A phenylalanine on a helix of the target sits at the centre of this binding site, with the nanobody's framework and CDR loops gathered around its ring. The target is an EVE domain-containing protein from a Dehalococcoidia bacterium. Nothing here has been tested at the bench: structures and effects on binding are all computed predictions.

Target sequence: MKSSPDQKPHCYFAVFGNPHTPGHVHVEEGGYGHKNLPEDLLQGDLLLLYCTGTYAKYQRSVPGFGIVSEVSKEFKKFKYDYFPFKIPLPLEYIRFQLTNQDLDKLSNIRFDSYWFFRISNESFSSVMRGALLSSNKNVF

Starting nanobody: QVQLQESGGGLVQPGGSLRLSCAASGTILSFFANGWYRQAPGKERELVASINSDGRTRYAESVEGRFTISRDNVKNTLYLQMNSLKPEDTAMYYCRDPLTGSWGQGTQVTVSS

Predicted complex (target, then binder):
């Protein structure tokens, strides 16, 4: 979405644990249920889709990003379009790109629980810059 | 493929200064986030300083105010300026590209009387 002068999309860090745990999902499925959706989650919002150490395929990495396509407060779930990166972004890379405030939030995550939290547009943009450039490794 | 080569280490007296360099090929350092790590004998590698793609820097508490990480985009080189060196800073120093997981060979810094 081209930015409106009045509104920027909100950005979130969305956490995915072991997809074989009952009630959990694979990051590629493009849907997420949560009994307490953030009040400010809207269609068009942006997600970094983080997979914890218990997510065997993508341990401690962000394999892609999401764009929220639907939000249902009534059914306490949302959907997103999934956009994979060429390589999963390691947590070490993510930690280097986050602002100090967002890094502090990340340090308080219980990685065996699913939840998500608001991050700054600055943090999201910094992560995306490296992800986009890694897709063009052949520049050299 | 990414190649990283550190240089600039050596023997220095306490209170002295050194400037470490990390020359990179196979990547463009300014596009990513980069870090300096160190490993003292018998210890695990620890993050010393990082610089992200926007140029924001971050430092370990033990080196804050004494070390400065920087990047020269023309030379594609990462630097660590180390001032007011202490014996506790003695370690092998490495640069790292966290996206690929690449390490350089390291450069030894020894701070002793």

Numbering runs sequentially along each chain and follows no antibody scheme. The ring belongs to target F96, and the binder's A33, Y37, L47, S50 and P98 lie against it. CDR2 makes polar contacts around target Q97, CDR1 rests near target G130 and L133, and CDR3 covers target E92 and Y93. Each mutant is built on the best design so far, called the parent.

The first change is R58H in CDR2. This arginine hydrogen-bonds to target N100 and the backbone of R95 and L98, and leans on L103. The modelled interaction gets weaker, and the starting design remains the parent. The mutant cannot be placed on the target with confidence. Histidine is probably too short to reach the backbone carbonyls that arginine serves.

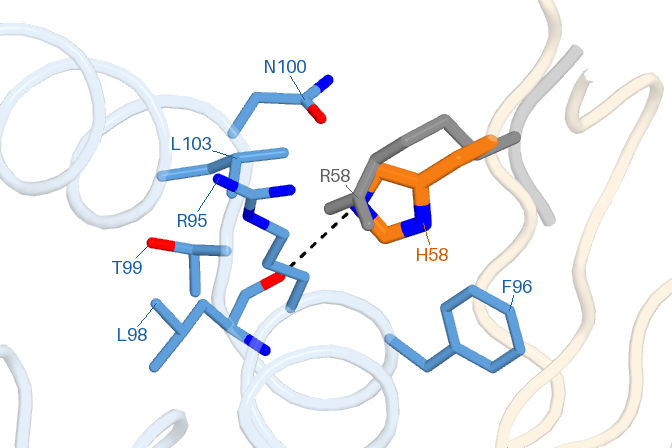
R58H near target R95, L98, N100 and L103, with the old side chain gray, the new one orange and target residues blue. Throughout, dashed lines are the polar contacts of just the one model drawn; a bond that most other predictions lack is treated as absent in the text.

N34M replaces a CDR1 asparagine that only grazes target F96. Here the modelled interaction gets stronger, and the mutant becomes the parent. Methionine hardly touches F96 either, so the contacts do not explain the gain.

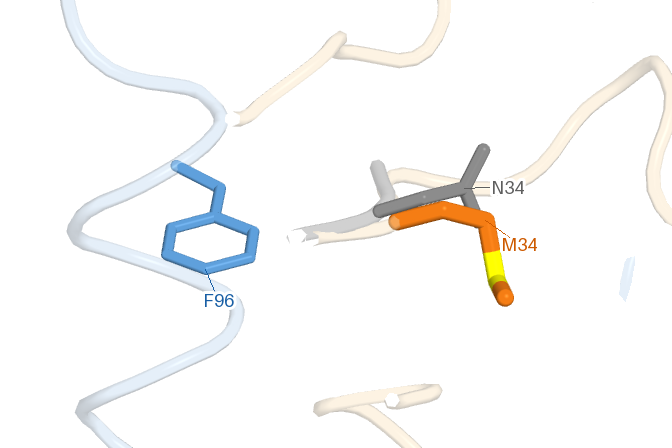
N34M beside target F96.

F31H and M34F come together in CDR1, where F31 rests on target L133 and M34 brushes F96. The pair strengthens the modelled interaction, and both changes are carried forward. H31 makes a backbone hydrogen bond to target R129, while F34 stays at the margin of F96. The binder's F32 picks up packing against target R129, G130 and L132, though its L99 loses target I87. The loop may sit better on this helix, but neither change can be credited alone.

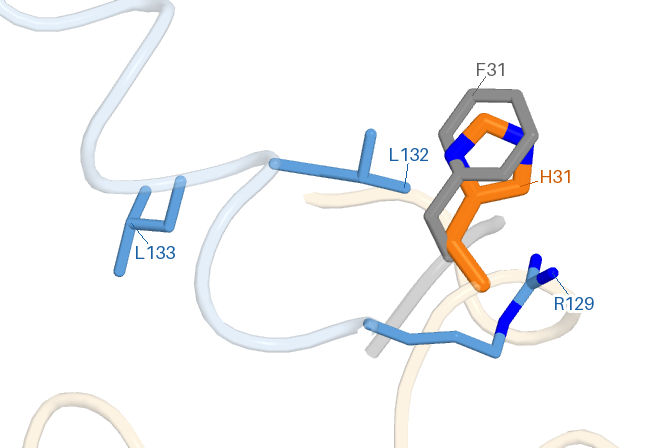
F31H with target R129, L132 and L133.

In CDR2, R56Y swaps out an arginine that hydrogen-bonds to the backbone of target Q97 and L98 and forms a salt bridge with E122. The result is a weaker modelled interaction, so the parent stands. Tyrosine finds no lasting contact, and the binder's N52 loses a hydrogen bond to target Q97. Carbonyls and a carboxylate likely call for a flexible, positively charged donor. CDR1 also shifts, with H31 gaining target L133 and F32 leaving R129 and L132.

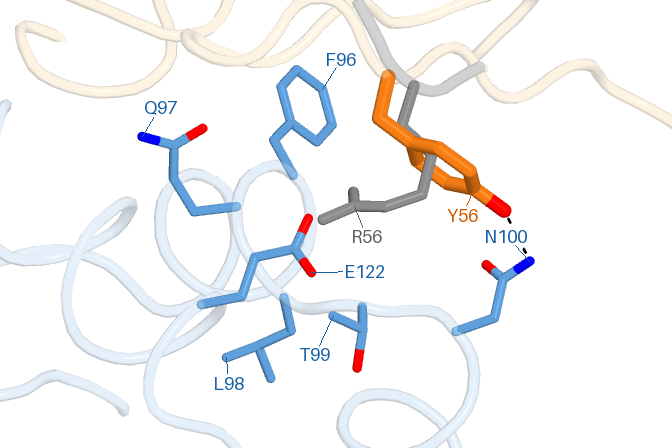
R56Y near target Q97, L98 and E122.

S53R lengthens a CDR2 serine that hydrogen-bonds to target Q97 through both its backbone and side chain, and lies against R129. The modelled interaction becomes much weaker, and serine is kept. The arginine still touches R129, but now puts one positive charge beside another, and the bonds to Q97 are gone. Repulsion and added bulk may both contribute.

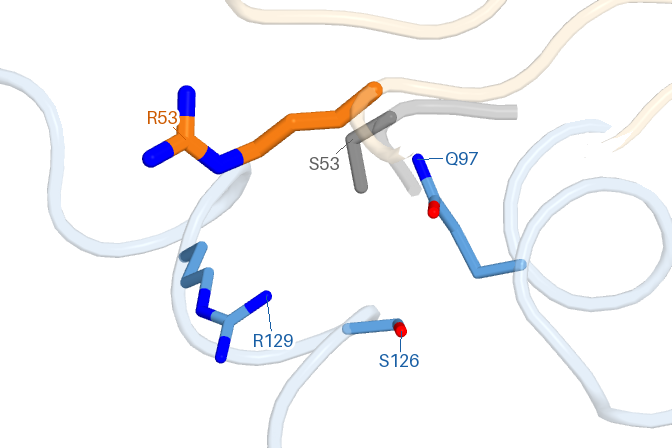
S53R among target Q97, S126 and R129.

R58N returns to the arginine that spans target R95, L98, N100 and L103. With asparagine the modelled interaction is far weaker, and the change is dropped. The hydrogen bond to N100 survives, but the backbone bonds and the packing on L103 do not. As with histidine, the likely problem is reach: a short polar side chain can do only part of the arginine's job.

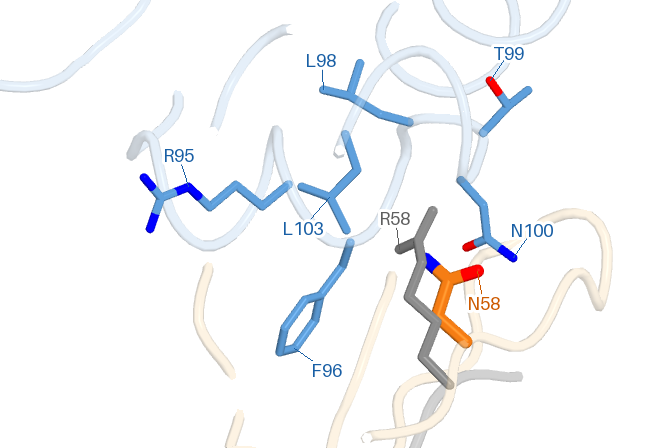
R58N with target R95, L98, N100 and L103.

The next mutant combines S50D in CDR2 with R96T in CDR3. The binder's S50 sits against target F96, and its R96 forms a salt bridge with target E92. Together they weaken the modelled interaction, and neither is kept. The nanobody adopts a different pose, with T96 on target F111 and D50 just reaching R110. A carboxylate against the aromatic ring and the loss of the salt bridge could each disfavor the original pose.

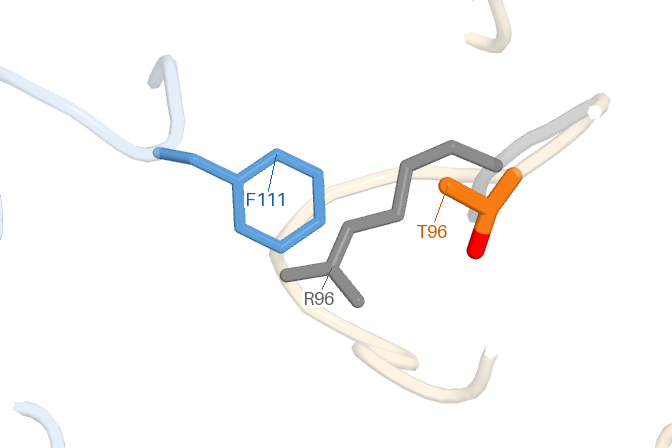
R96T near target F111, with the old binder laid onto the new pose.

R56M puts methionine in place of the arginine bonded to target E122 and the Q97 and L98 backbone. The parent stays, as the modelled interaction gets weaker. Methionine only skims target F96, L98 and N100, and a new bond from the binder's N52 to the target F96 backbone does not compensate. Taken with tyrosine, this suggests that position 56 needs arginine's charge and hydrogen-bond donors, and that length alone is insufficient.

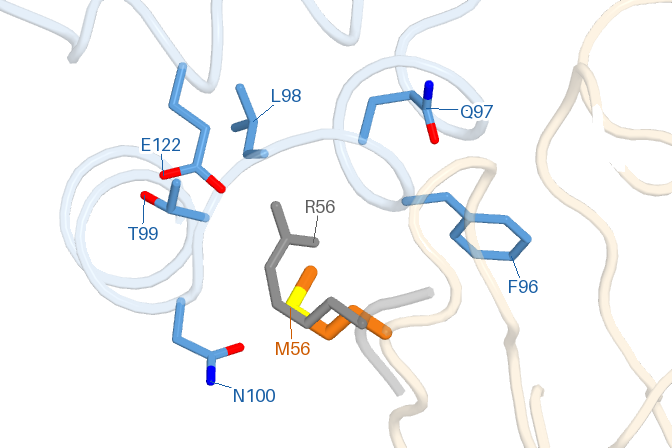
R56M near target F96, Q97, L98, N100 and E122.

F32W enlarges the CDR1 ring that lies across target R129, G130, L132 and L133. The modelled interaction weakens, so phenylalanine remains. Tryptophan keeps G130 but trades the other contacts for target Y93 and S134. Nearby, the binder's A33, S53 and L99 lose their packing on target Q97, R129 and L133 respectively. The larger ring apparently cannot sit in the same place and disturbs its neighbours.

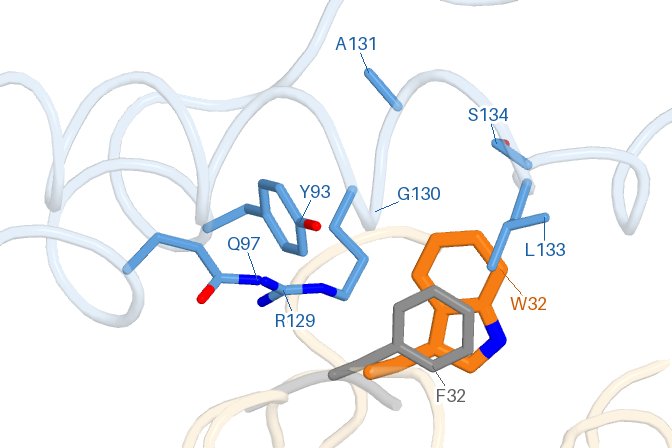
F32W among target Y93, R129, G130, L133 and S134.

In CDR3, L99M alters a leucine that touches target Y93 and L133. This gives a weaker modelled interaction and is set aside. Methionine keeps Y93 and reaches toward target I87 and L89, but lets go of L133. Leucine's shape may be better for bridging the helices that carry Y93 and L133.

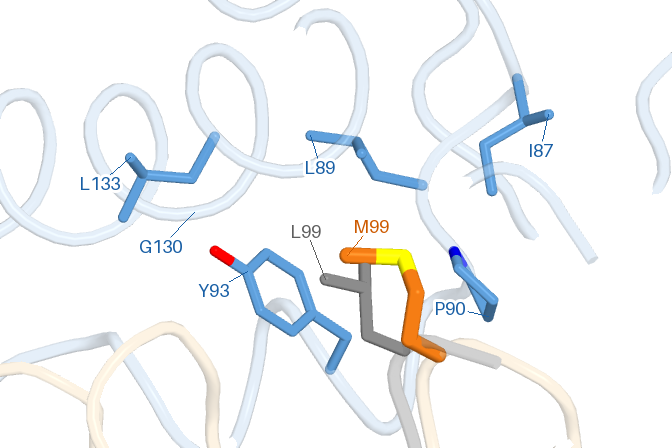
L99M with target I87, L89, Y93 and L133.

D54N in CDR2 is paired with G101Q in CDR3. The aspartate hydrogen-bonds to target S126 but sits close to the like-charged E122, and the glycine has no consistent contact. The modelled interaction comes out stronger, making this mutant the parent. N54 hydrogen-bonds to both S126 and E122, plausibly turning a repulsion into an attraction, while Q101 settles against target P90. The binder's L99 also gains target G130, although N52 loses a bond to target Q97. Either change, or both, could account for the improvement.

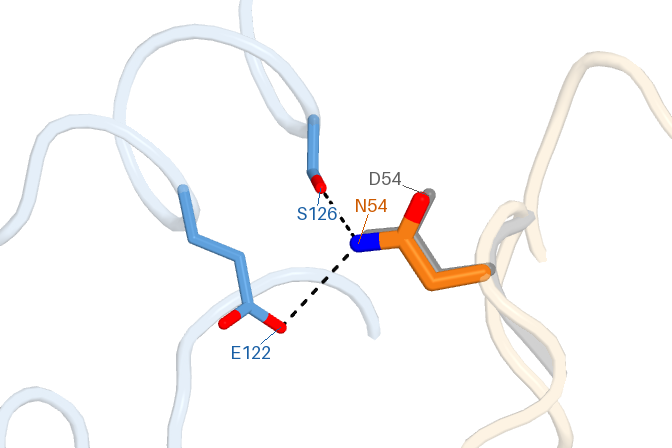
D54N beside target E122 and S126.

I28A in CDR1 accompanies R96F in CDR3. I28 has no regular target contact in the parent, whereas the binder's R96 lies along target E92 in a salt bridge. A much weaker modelled interaction follows, and both changes are discarded. No reliable pose emerges. Losing the partner for E92 is the more obvious suspect, but an effect of I28A on the shape of CDR1 cannot be excluded.

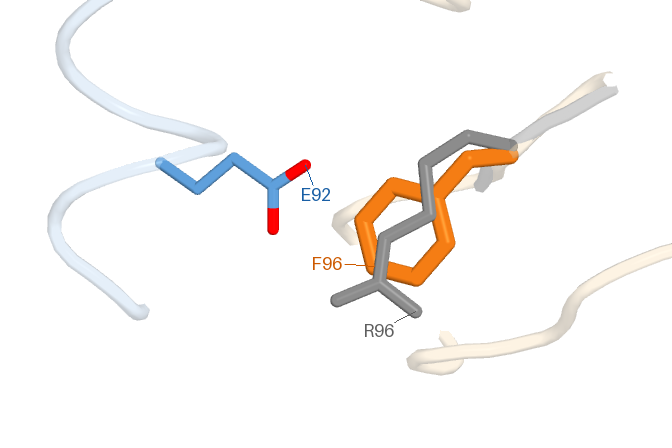
R96F near target E92, with the mutant laid onto the earlier design's pose.

L99D introduces a charge where leucine now contacts target Y93, G130 and L133. The modelled interaction weakens sharply, and the parent is retained. There is no dependable pose to inspect, but a carboxylate would probably shed water in this largely nonpolar patch and gain little in return.

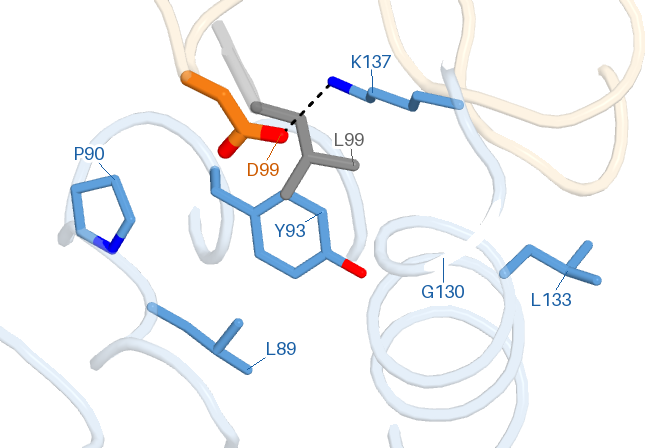
L99D near target Y93, G130 and L133.

S50L and Q101F put larger hydrophobic groups where serine meets target F96 and glutamine meets target P90. Neither is carried forward, because the modelled interaction gets far weaker. Again the complex has no trustworthy pose. Leucine may crowd F96, which is already well surrounded, though the phenylalanine at binder position 101 could also be responsible.

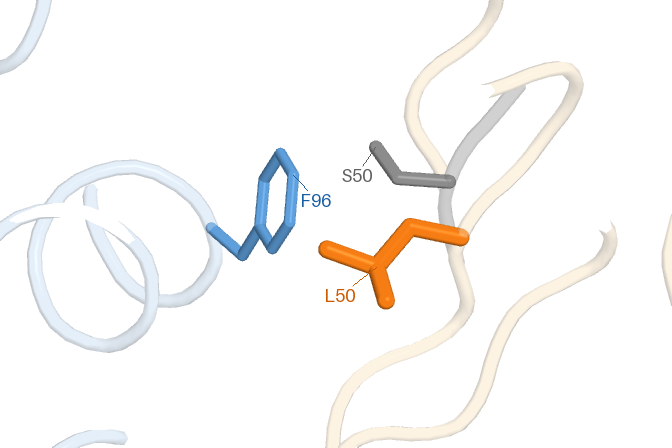
S50L beside target F96.

G26R in CDR1 is combined with N54L in CDR2. The glycine barely reaches target F140, and the asparagine hydrogen-bonds to target E122 and S126. For this pair the modelled interaction is weaker, leaving the parent in place. R26 makes no stable contact, and L54 rests on S126 but cannot make the side-chain hydrogen bonds. The binder's N52 gains a bond to S126, yet leaving E122 without the amide is a plausible cost. The effect of G26R cannot be separated out.

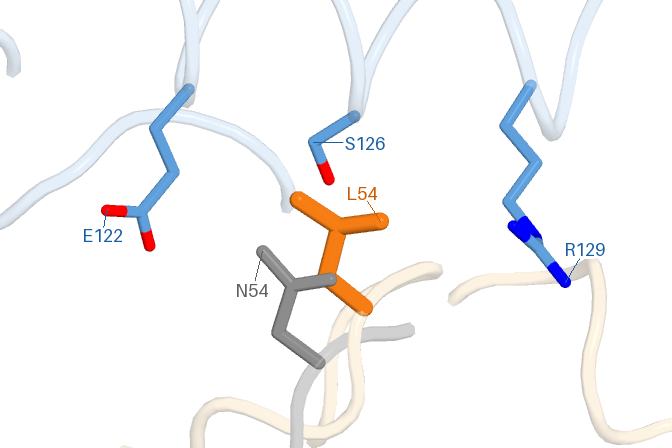
N54L with target E122, S126 and R129.

L99I substitutes an isomer for the leucine on target Y93, G130 and L133. The modelled interaction gets much weaker, and leucine stays. Isoleucine, which branches closer to the backbone, holds only Y93. Since methionine also loses L133, shape seems to matter here as well as hydrophobicity.

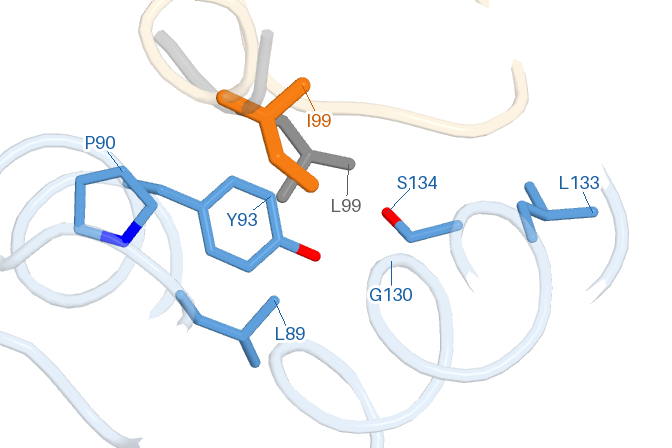
L99I among target Y93, G130 and L133.

The best design overall is the parent produced by D54N and G101Q. It differs from the start by F31H, N34F (by way of methionine), D54N and G101Q. Its modelled interaction is far stronger than the starting design's, and its interface is predicted with confidence.

Final nanobody: QVQLQESGGGLVQPGGSLRLSCAASGTILSHFAFGWYRQAPGKERELVASINSNGRTRYAESVEGRFTISRDNVKNTLYLQMNSLKPEDTAMYYCRDPLTQSWGQGTQVTVSS

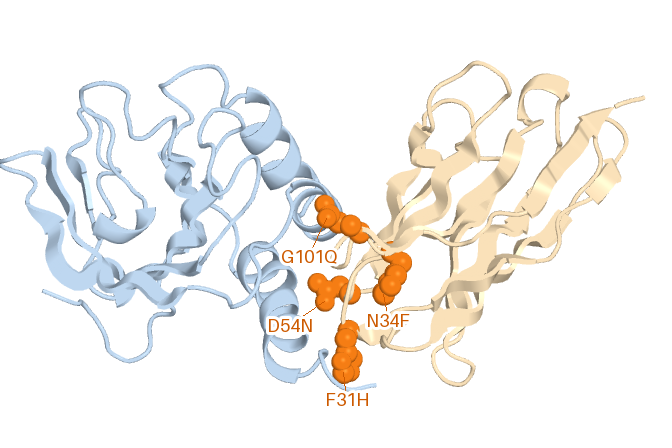
The whole final complex, with the target pale blue, the binder pale orange and side chains that differ from the start as orange spheres.

The predictions favor a binder that surrounds target F96 with A33, Y37, L47, P98 and a small residue at 50. They favor arginines at binder positions 56 and 58, long enough to donate hydrogen bonds to the target backbone around R95 to L98. On the nonpolar side, phenylalanine at 32 suits the target's R129 to L133 stretch, and leucine at 99 joins target Y93 to L133. Serine at 53 suits target Q97.

Other preferences rest on paired changes and are less certain: a neutral amide at 54 for target E122 and S126, arginine at 96 for target E92, histidine at 31, phenylalanine at 34 and glutamine at 101. The predictions argue against placing like charges beside target R129 or E122, putting a carboxylate in the Y93 and L133 patch, replacing the CDR2 arginines with shorter or uncharged residues, and assuming that similar hydrophobic side chains are interchangeable at 32 or 99.